Engineer: The target is an archaeal SUF system NifU family Fe-S cluster assembly protein: MSEQDQLTEEQEIYKENIIDHYKNPHNKCKLKNSTHTEKGINPMCGDHIVIYLHVTNDTITDVSFEGDGCAISQASISLLTDAIKGKKVTDALKLTESDIYELLGIPISHTRRKCALLSLTTLKKALE

The starting binder is a nanobody: EVQLVESGGGLVQAGGSLRLSCVASGILISRYAMAWYRQPPGNERDWVATIAGRLILYADSVKGRFTVSRDNAKNTLYLQMNSLEPEDTATYYCWDQYNDIWGQGTLVTVSS

Computed backbone of the complex, before any changes:
């Protein structure tokens, strides 16, 4: 099994996953008793999100978001909220730009970087 | 209905290795964030690792010793545990974070 064949199959899976998270987002709602709320805006294309967190004893016990934007920005926050639910704030703060690209699973062009990273920058602002 | 079944636990000497499996039905594990947790005797469940997309996150206590992987064709999540220590003794659970479904757990005992 060649590396090229595996990457092609893997890219298809993650492209479909992005489309699914865009059309059927996880955790997209207002959080009733959030302890942290933060807005994020991508001024280049008008993507926007609001992240809501409930934090107890350094643990993110619940998380949600609202927003609109391109498929990449919306799938990114949908996937990120799944990844951080139940995690320590300190672990969430260690997330990097590379981690977001791995979360999406496809190559992200230079022009799409701000779309992809809106989720992470907003999360880090919410937690600071 | 979503079900998760862990297996592969057992008794192992310190320094040894085990590979745990979590077989899922009712969901496609490639679509969901999945996690491993462990519950030491008499204690609360502790997070071990999470896999979402290509992203894999580990608790500091297991980083470098444990490896998560999945086999989409078998719909199975794995936890490879190397360099085991007595402090790793626990019941290990897999968790579907989206549906909030836990497996029944598999016991790992590490003797000195």
């Amino acid at each position: 099994m060649s590396e090229q064949d595996q990457l092609t199959e893997e890219q298809e899976i993650y492209k479909e996953n992005i489309i699914d998270h865009y059309k059927n987002p996880h955790n997209k709602c207002k959080l009733k008793n959030s302890t942290h709320t933060e807005k994020g805006i991508n001024p280049m294309c008008g993507d926007h999100i609001v992240i809501y967190l409930h934090v107890t004893n350094d643990t993110i016990t619940d998380v949600s978001f609202e927003g609109d934007g391109c498929a990449i920005s919306q799938a990114s926050i949908s996937l990120l909220t799944d990844a951080i639910k139940g995690k320590k704030v300190t672990d969430a703060l260690k997330l990097t730009e590379s981690d977001i690209y791995e979360l999406l699973g496809i190559p992200i062009s230079h022009t799409r970087r701000k779309c992809a990273l809106l989720s992470l920058t907003t999360l880090k602002k919410a937690l600071e | 209905e979503v079900q998760l079944v862990e297996s592969g636990g057992g008794l192992v000497q310190a320094g040894g290795s085990l590979r745990l499996s979590c077989v899922a039905s009712g969901i496609l594990i490639s679509r969901y964030a999945m996690a491993w947790y462990r519950q030491p005797p008499g204690n609360e469940r502790d997070w071990v690792a999470t896999i979402a997309g290509r992203l894999i996150l580990y608790a500091d206590s297991v980083k470098g010793r444990f490896t998560v992987s999945r086999d989409n064709a078998k719909n199975t999540l794995y936890l490879q545990m190397n360099s085991l220590e007595p402090e790793d003794t626990a019941t290990y659970y897999c968790w579907d974070q989206y549906n909030d479904i836990w497996g029944q757990g598999t016991l790992v005992t590490v003797s000195s």

Where do they meet?

Analyst: The structures and binding outcomes here are predictions, with no experiments behind them. Numbering runs sequentially along each chain, without an antibody scheme.

The site is mostly helical. In the binder's CDR2, R54 forms salt bridges with target E10 and E102, L55 rests against target D99, E102 and L103, and L57 meets target L95. CDR1 and CDR3 reach target H26 and D82, while the framework contacts target K87 and K94.

Engineer: Does G53N with L55I improve affinity?

Analyst: No, predicted affinity drops sharply. Binder G53 only grazed target Y14, E102 and L103, beside the well-seated L55. The variant has no reliable pose, and either edit could be responsible.

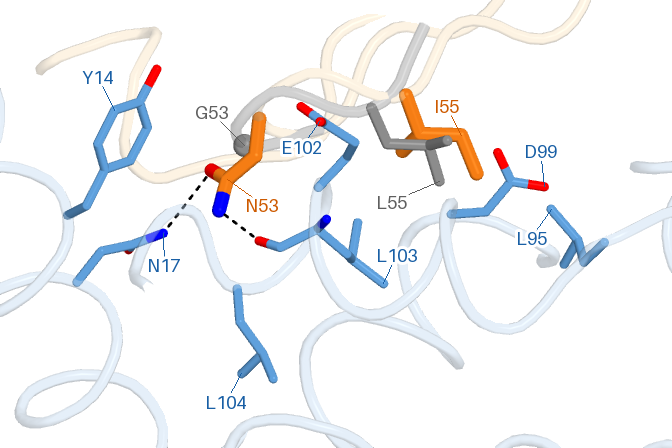
G53N and L55I near target Y14, E102 and L103, with old side chains gray, new ones orange and target residues blue. The close-ups each come from a single predicted structure, whose polar contacts are dashed; the text goes by what most predictions agree on, which may be fewer bonds.

Engineer: Does binding rise after A33N with G53L?

Analyst: No, it is predicted to fall steeply. Binder A33, in CDR1, lay against target D82. Both edits enlarge small residues, so crowding is possible, but no dependable pose emerges to show it.

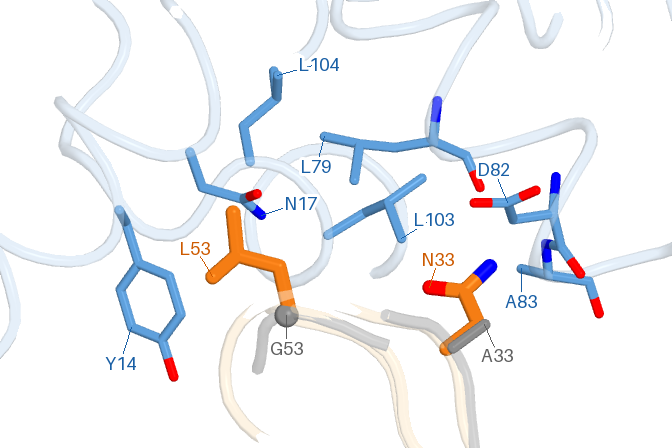
A33N and G53L near target Y14, D82 and L103.

Engineer: Where does L55R land relative to the running best?

Analyst: Far below it in predicted binding. Leucine lay across target D99, E102 and L103, whereas the arginine variant cannot be placed confidently. Despite the nearby acids, this spot seems to prefer nonpolar packing.

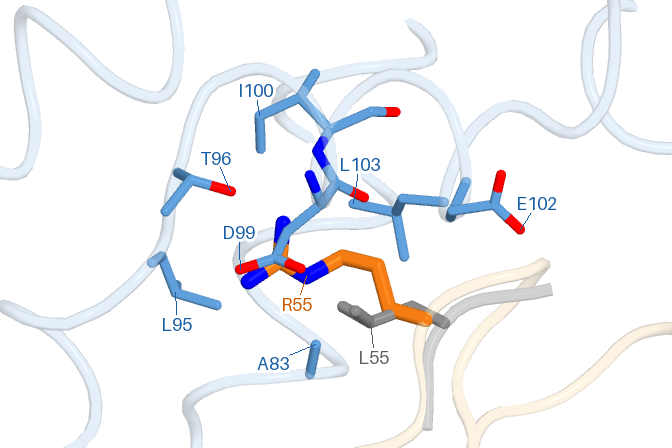
L55R near target D99, E102 and L103.

Engineer: Can you tell me whether A33M with Y98F improves affinity?

Analyst: No, computed affinity drops a long way. The original residues touched target D82 and H26, respectively. Without a trustworthy pose, neither methionine's bulk nor the missing tyrosine hydroxyl can be singled out.

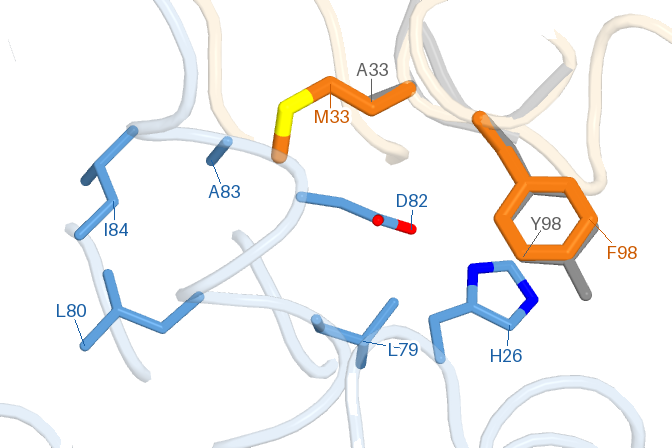
A33M and Y98F near target H26, L79 and D82.

Engineer: Determine whether binding rises after R31L.

Analyst: It falls in the prediction. Binder R31 brushed a polar patch including target E16, N17 and D20. The variant's placement is uncertain, but leucine plausibly gives up an attraction to those acids.

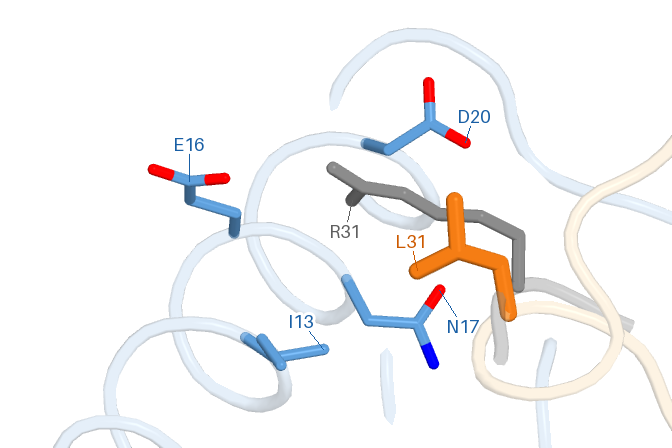
R31L near target E16, N17 and D20.

Engineer: Where does R54K with L57V land?

Analyst: Below the running best, as modelled. Binder R54 bridged two target acids, and L57 touched target L95. Lysine keeps the charge and valine stays nonpolar, but both are shorter. Lost reach may matter, though no clear pose confirms that.

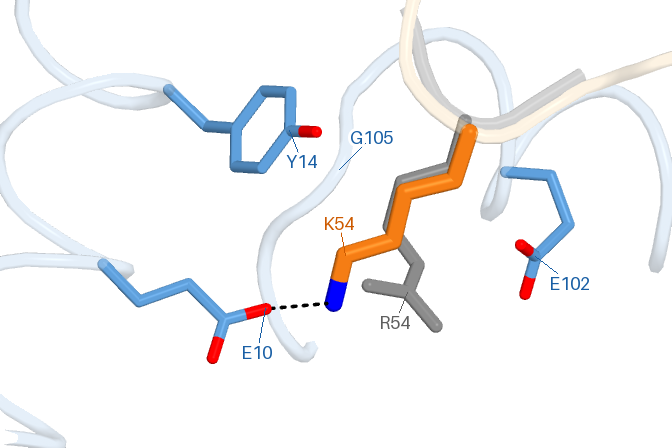
R54K near target E10, Y14 and E102.

Engineer: Does L55V with W95F improve affinity?

Analyst: No, expected affinity drops heavily. Binder W95, in CDR3, only skimmed target K85, while L55 was closely engaged. That makes valine the likelier cause, but the edits are paired and the pose is unresolved.

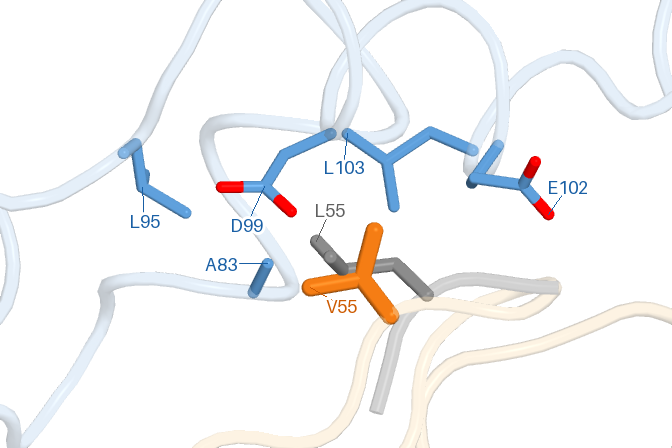
L55V near target D99, E102 and L103.

Engineer: Does binding rise after R54F?

Analyst: No, predicted binding falls. Phenylalanine might lie against target Y14 as arginine did, but cannot form the salt bridges to target E10 and E102. That is a likely cost, although the variant has no convincing placement.

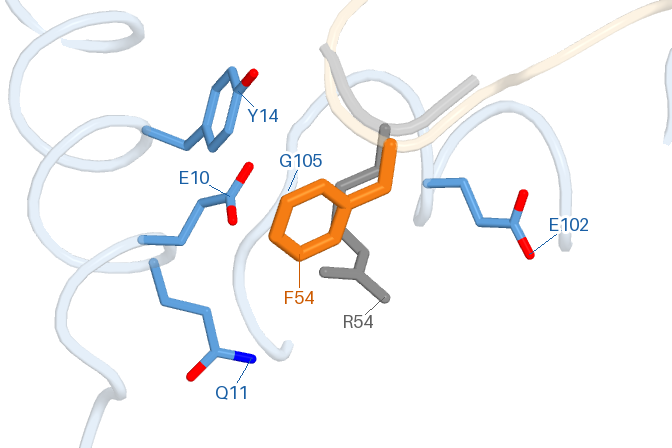
R54F near target E10, Y14 and E102.

Engineer: Where does A33E land?

Analyst: Far below the running best in the prediction, so the starting design stays. Alanine sat against target D82, where glutamate would presumably bring both bulk and charge repulsion. Its contacts cannot be assigned.

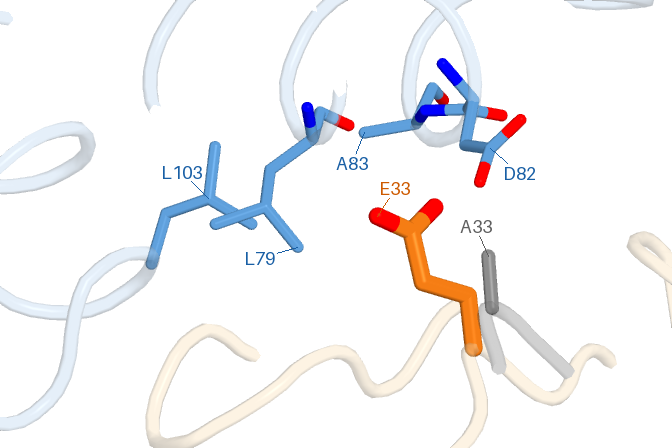
A33E near target L79, D82 and A83.

Engineer: Does Y32F with W95L improve affinity?

Analyst: Yes, predicted affinity improves, and both edits carry forward. Binder F32 rests on target H26 as tyrosine did. Binder L95 has no lasting contact where tryptophan skimmed target K85, and binder Q97 loses its hydrogen bond to the target D82 backbone. These contacts don't explain the gain.

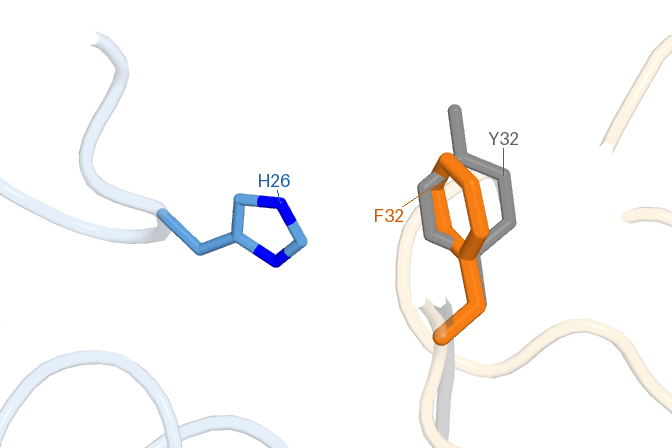
Y32F beside target H26.

Engineer: Determine whether binding rises after G53N on that background.

Analyst: It rises in the model, giving a new running best. Where glycine hardly touched, asparagine packs against target Y14 and L103 and hydrogen bonds to target N17 and the L103 backbone. Its amide appears well matched to these polar partners. Binder S30 also gains a backbone hydrogen bond to target N17, while binder F32 leaves target H26. This casts suspicion on L55I in the earlier pairing, though the background differs.

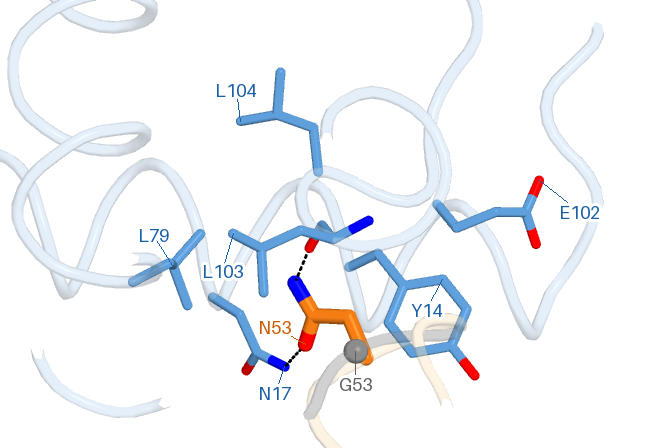
G53N near target Y14, N17 and L103.

Engineer: Where does L55N land relative to that design?

Analyst: Far below it in computed binding. Leucine supplied packing and, by now, a backbone hydrogen bond with target E102; the variant has no settled pose. Asparagine is roughly similar in shape but polar, suggesting that leucine's hydrophobic surface matters.

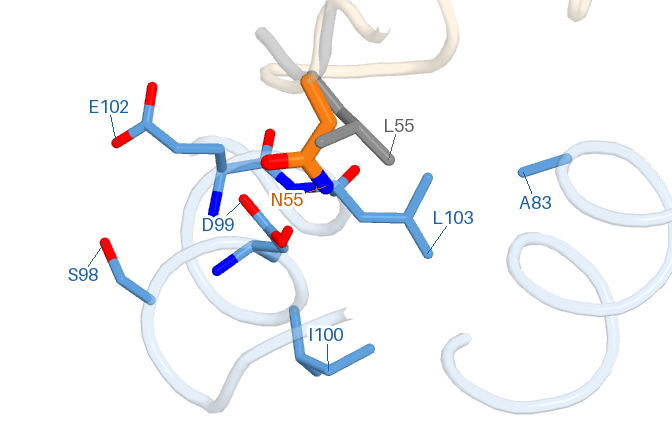
L55N near target D99, E102 and L103.

Engineer: Does S30I improve affinity?

Analyst: Yes, predicted affinity improves greatly, and the edit is kept. This CDR1 position retains its backbone hydrogen bond to target N17 and now packs against target I13 and Y14, probably covering nonpolar surface that serine left exposed. Binder R31 gains a hydrogen bond to target N17, binder R70 forms a salt bridge with target E10, and binder F32 returns to target H26, although some CDR3 contacts go.

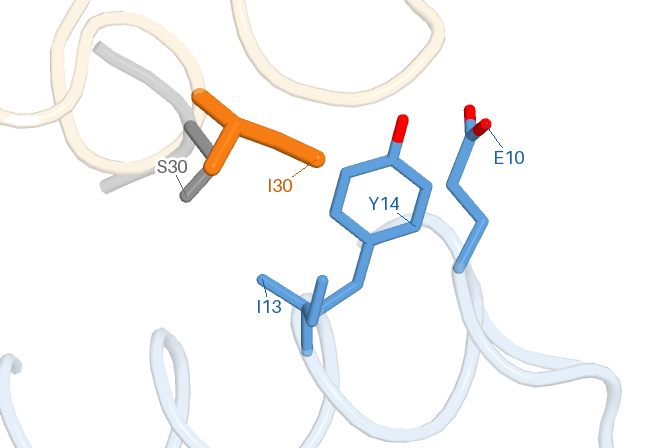
S30I near target E10, I13 and Y14.

Engineer: Does binding rise after A52P with R54A?

Analyst: No, modelled binding falls sharply. Binder A52, in CDR2, made only glancing contact, and proline now presses on target A83 and L103. But binder A54 keeps only target Y14, losing the salt bridge and backbone hydrogen bond to target E102. Those losses may outweigh the new packing, or proline may distort the loop.

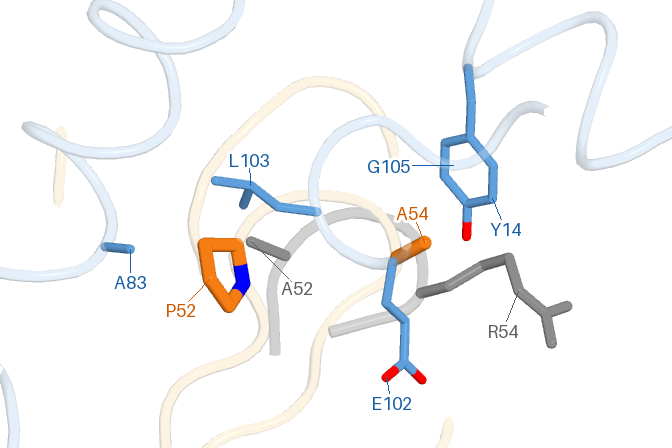
A52P and R54A near target Y14, A83, E102 and L103.

Engineer: Where does T50Y with A52R land?

Analyst: Far below the running best, by prediction. Binder position 50 trades a hydrogen bond to target K87 for packing on target A83 and L103. Binder R52 reaches further than alanine, engaging target N17, L79 and L103. Meanwhile, binder I30 and R31 lose their hydrogen bonds to target N17, so the larger side chains may be displacing CDR1.

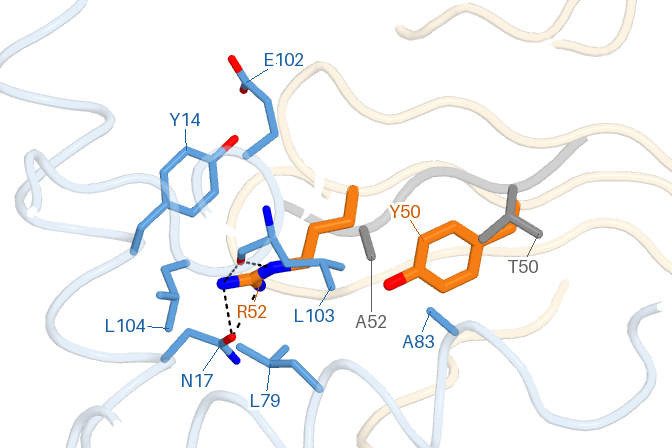
T50Y and A52R near target N17, L79, A83 and L103.

Engineer: Can you tell me whether R54E improves affinity?

Analyst: No, expected affinity drops. Glutamate keeps the backbone bond to target E102 and adds a hydrogen bond to target Y14, but forfeits the salt bridge and puts negative charge near target E10. Binder R70 also loses its bridge to that residue. Charge mismatch is the likely reason.

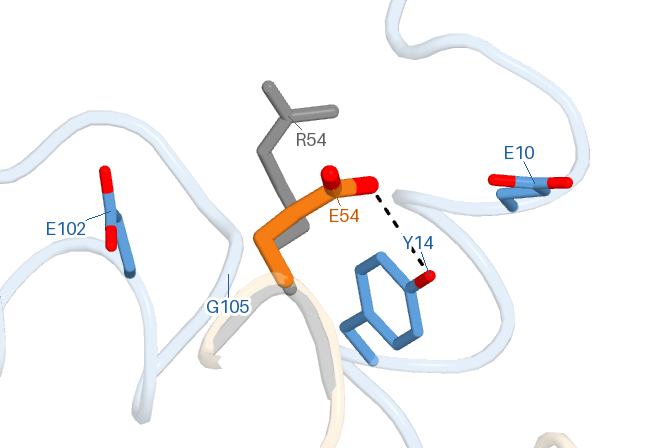
R54E near target E10, Y14 and E102.

Engineer: Determine whether binding rises after A52I with Q97P.

Analyst: It is predicted to rise, and both edits are kept. Isoleucine settles against target D82, A83 and L103, where alanine made little contact. Proline gives up glutamine's hydrogen bonds to the target backbone at D82 and K85. Binder R31 gains a salt bridge to target D20, while binder F32, A33 and T50 lose contacts. Better nonpolar filling at 52 is plausible, but neither edit is isolated.

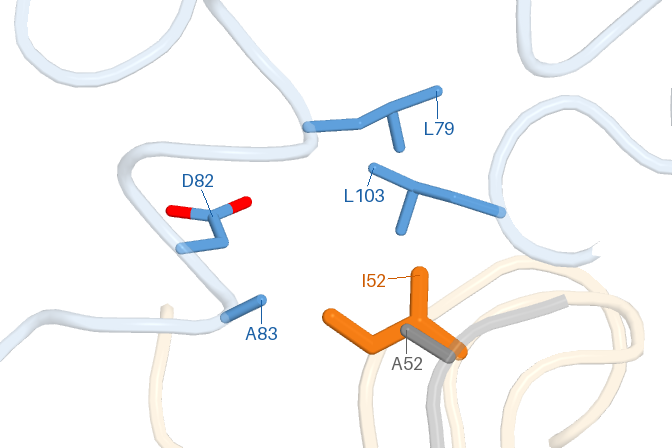
A52I near target D82, A83 and L103.

Engineer: Which design is best overall?

Analyst: The one carrying S30I, Y32F, A52I, G53N, W95L and Q97P, with a confidently modelled interface and far better predicted binding than the start: EVQLVESGGGLVQAGGSLRLSCVASGILIIRFAMAWYRQPPGNERDWVATIINRLILYADSVKGRFTVSRDNAKNTLYLQMNSLEPEDTATYYCLDPYNDIWGQGTLVTVSS

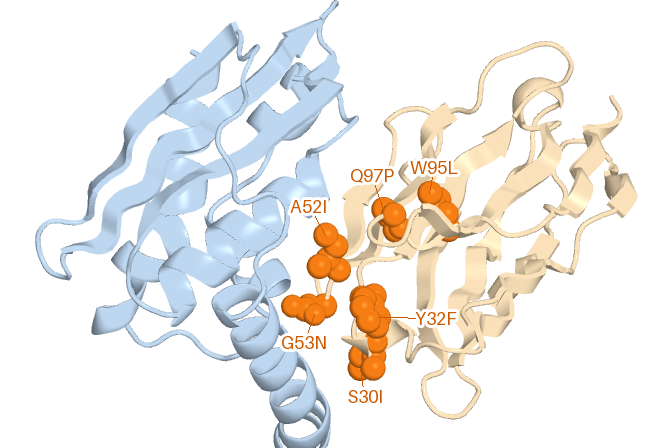
The whole final complex, target pale blue and binder pale orange, with side chains that differ from the start as orange spheres.

Engineer: What does this target want from a binder?

Analyst: The predictions favor CDR2 seated around target Y14, E102 and L103, with CDR1 holding target I13 through D20. In CDR1, that means a nonpolar isoleucine at 30 and arginine at 31 facing the acids. In CDR2, they favor a hydrogen-bonding asparagine at 53, arginine at 54 and leucine at 55. Isoleucine appears to suit 52, though that evidence comes from paired edits.

They disfavor replacing binder R54 or L55, since every variant doing so fares worse, and the same holds for enlarging binder A33. Avoid putting acids beside target E10 or D82, and be wary of bulky additions that make new contacts at the expense of CDR1's hydrogen bonds to target N17.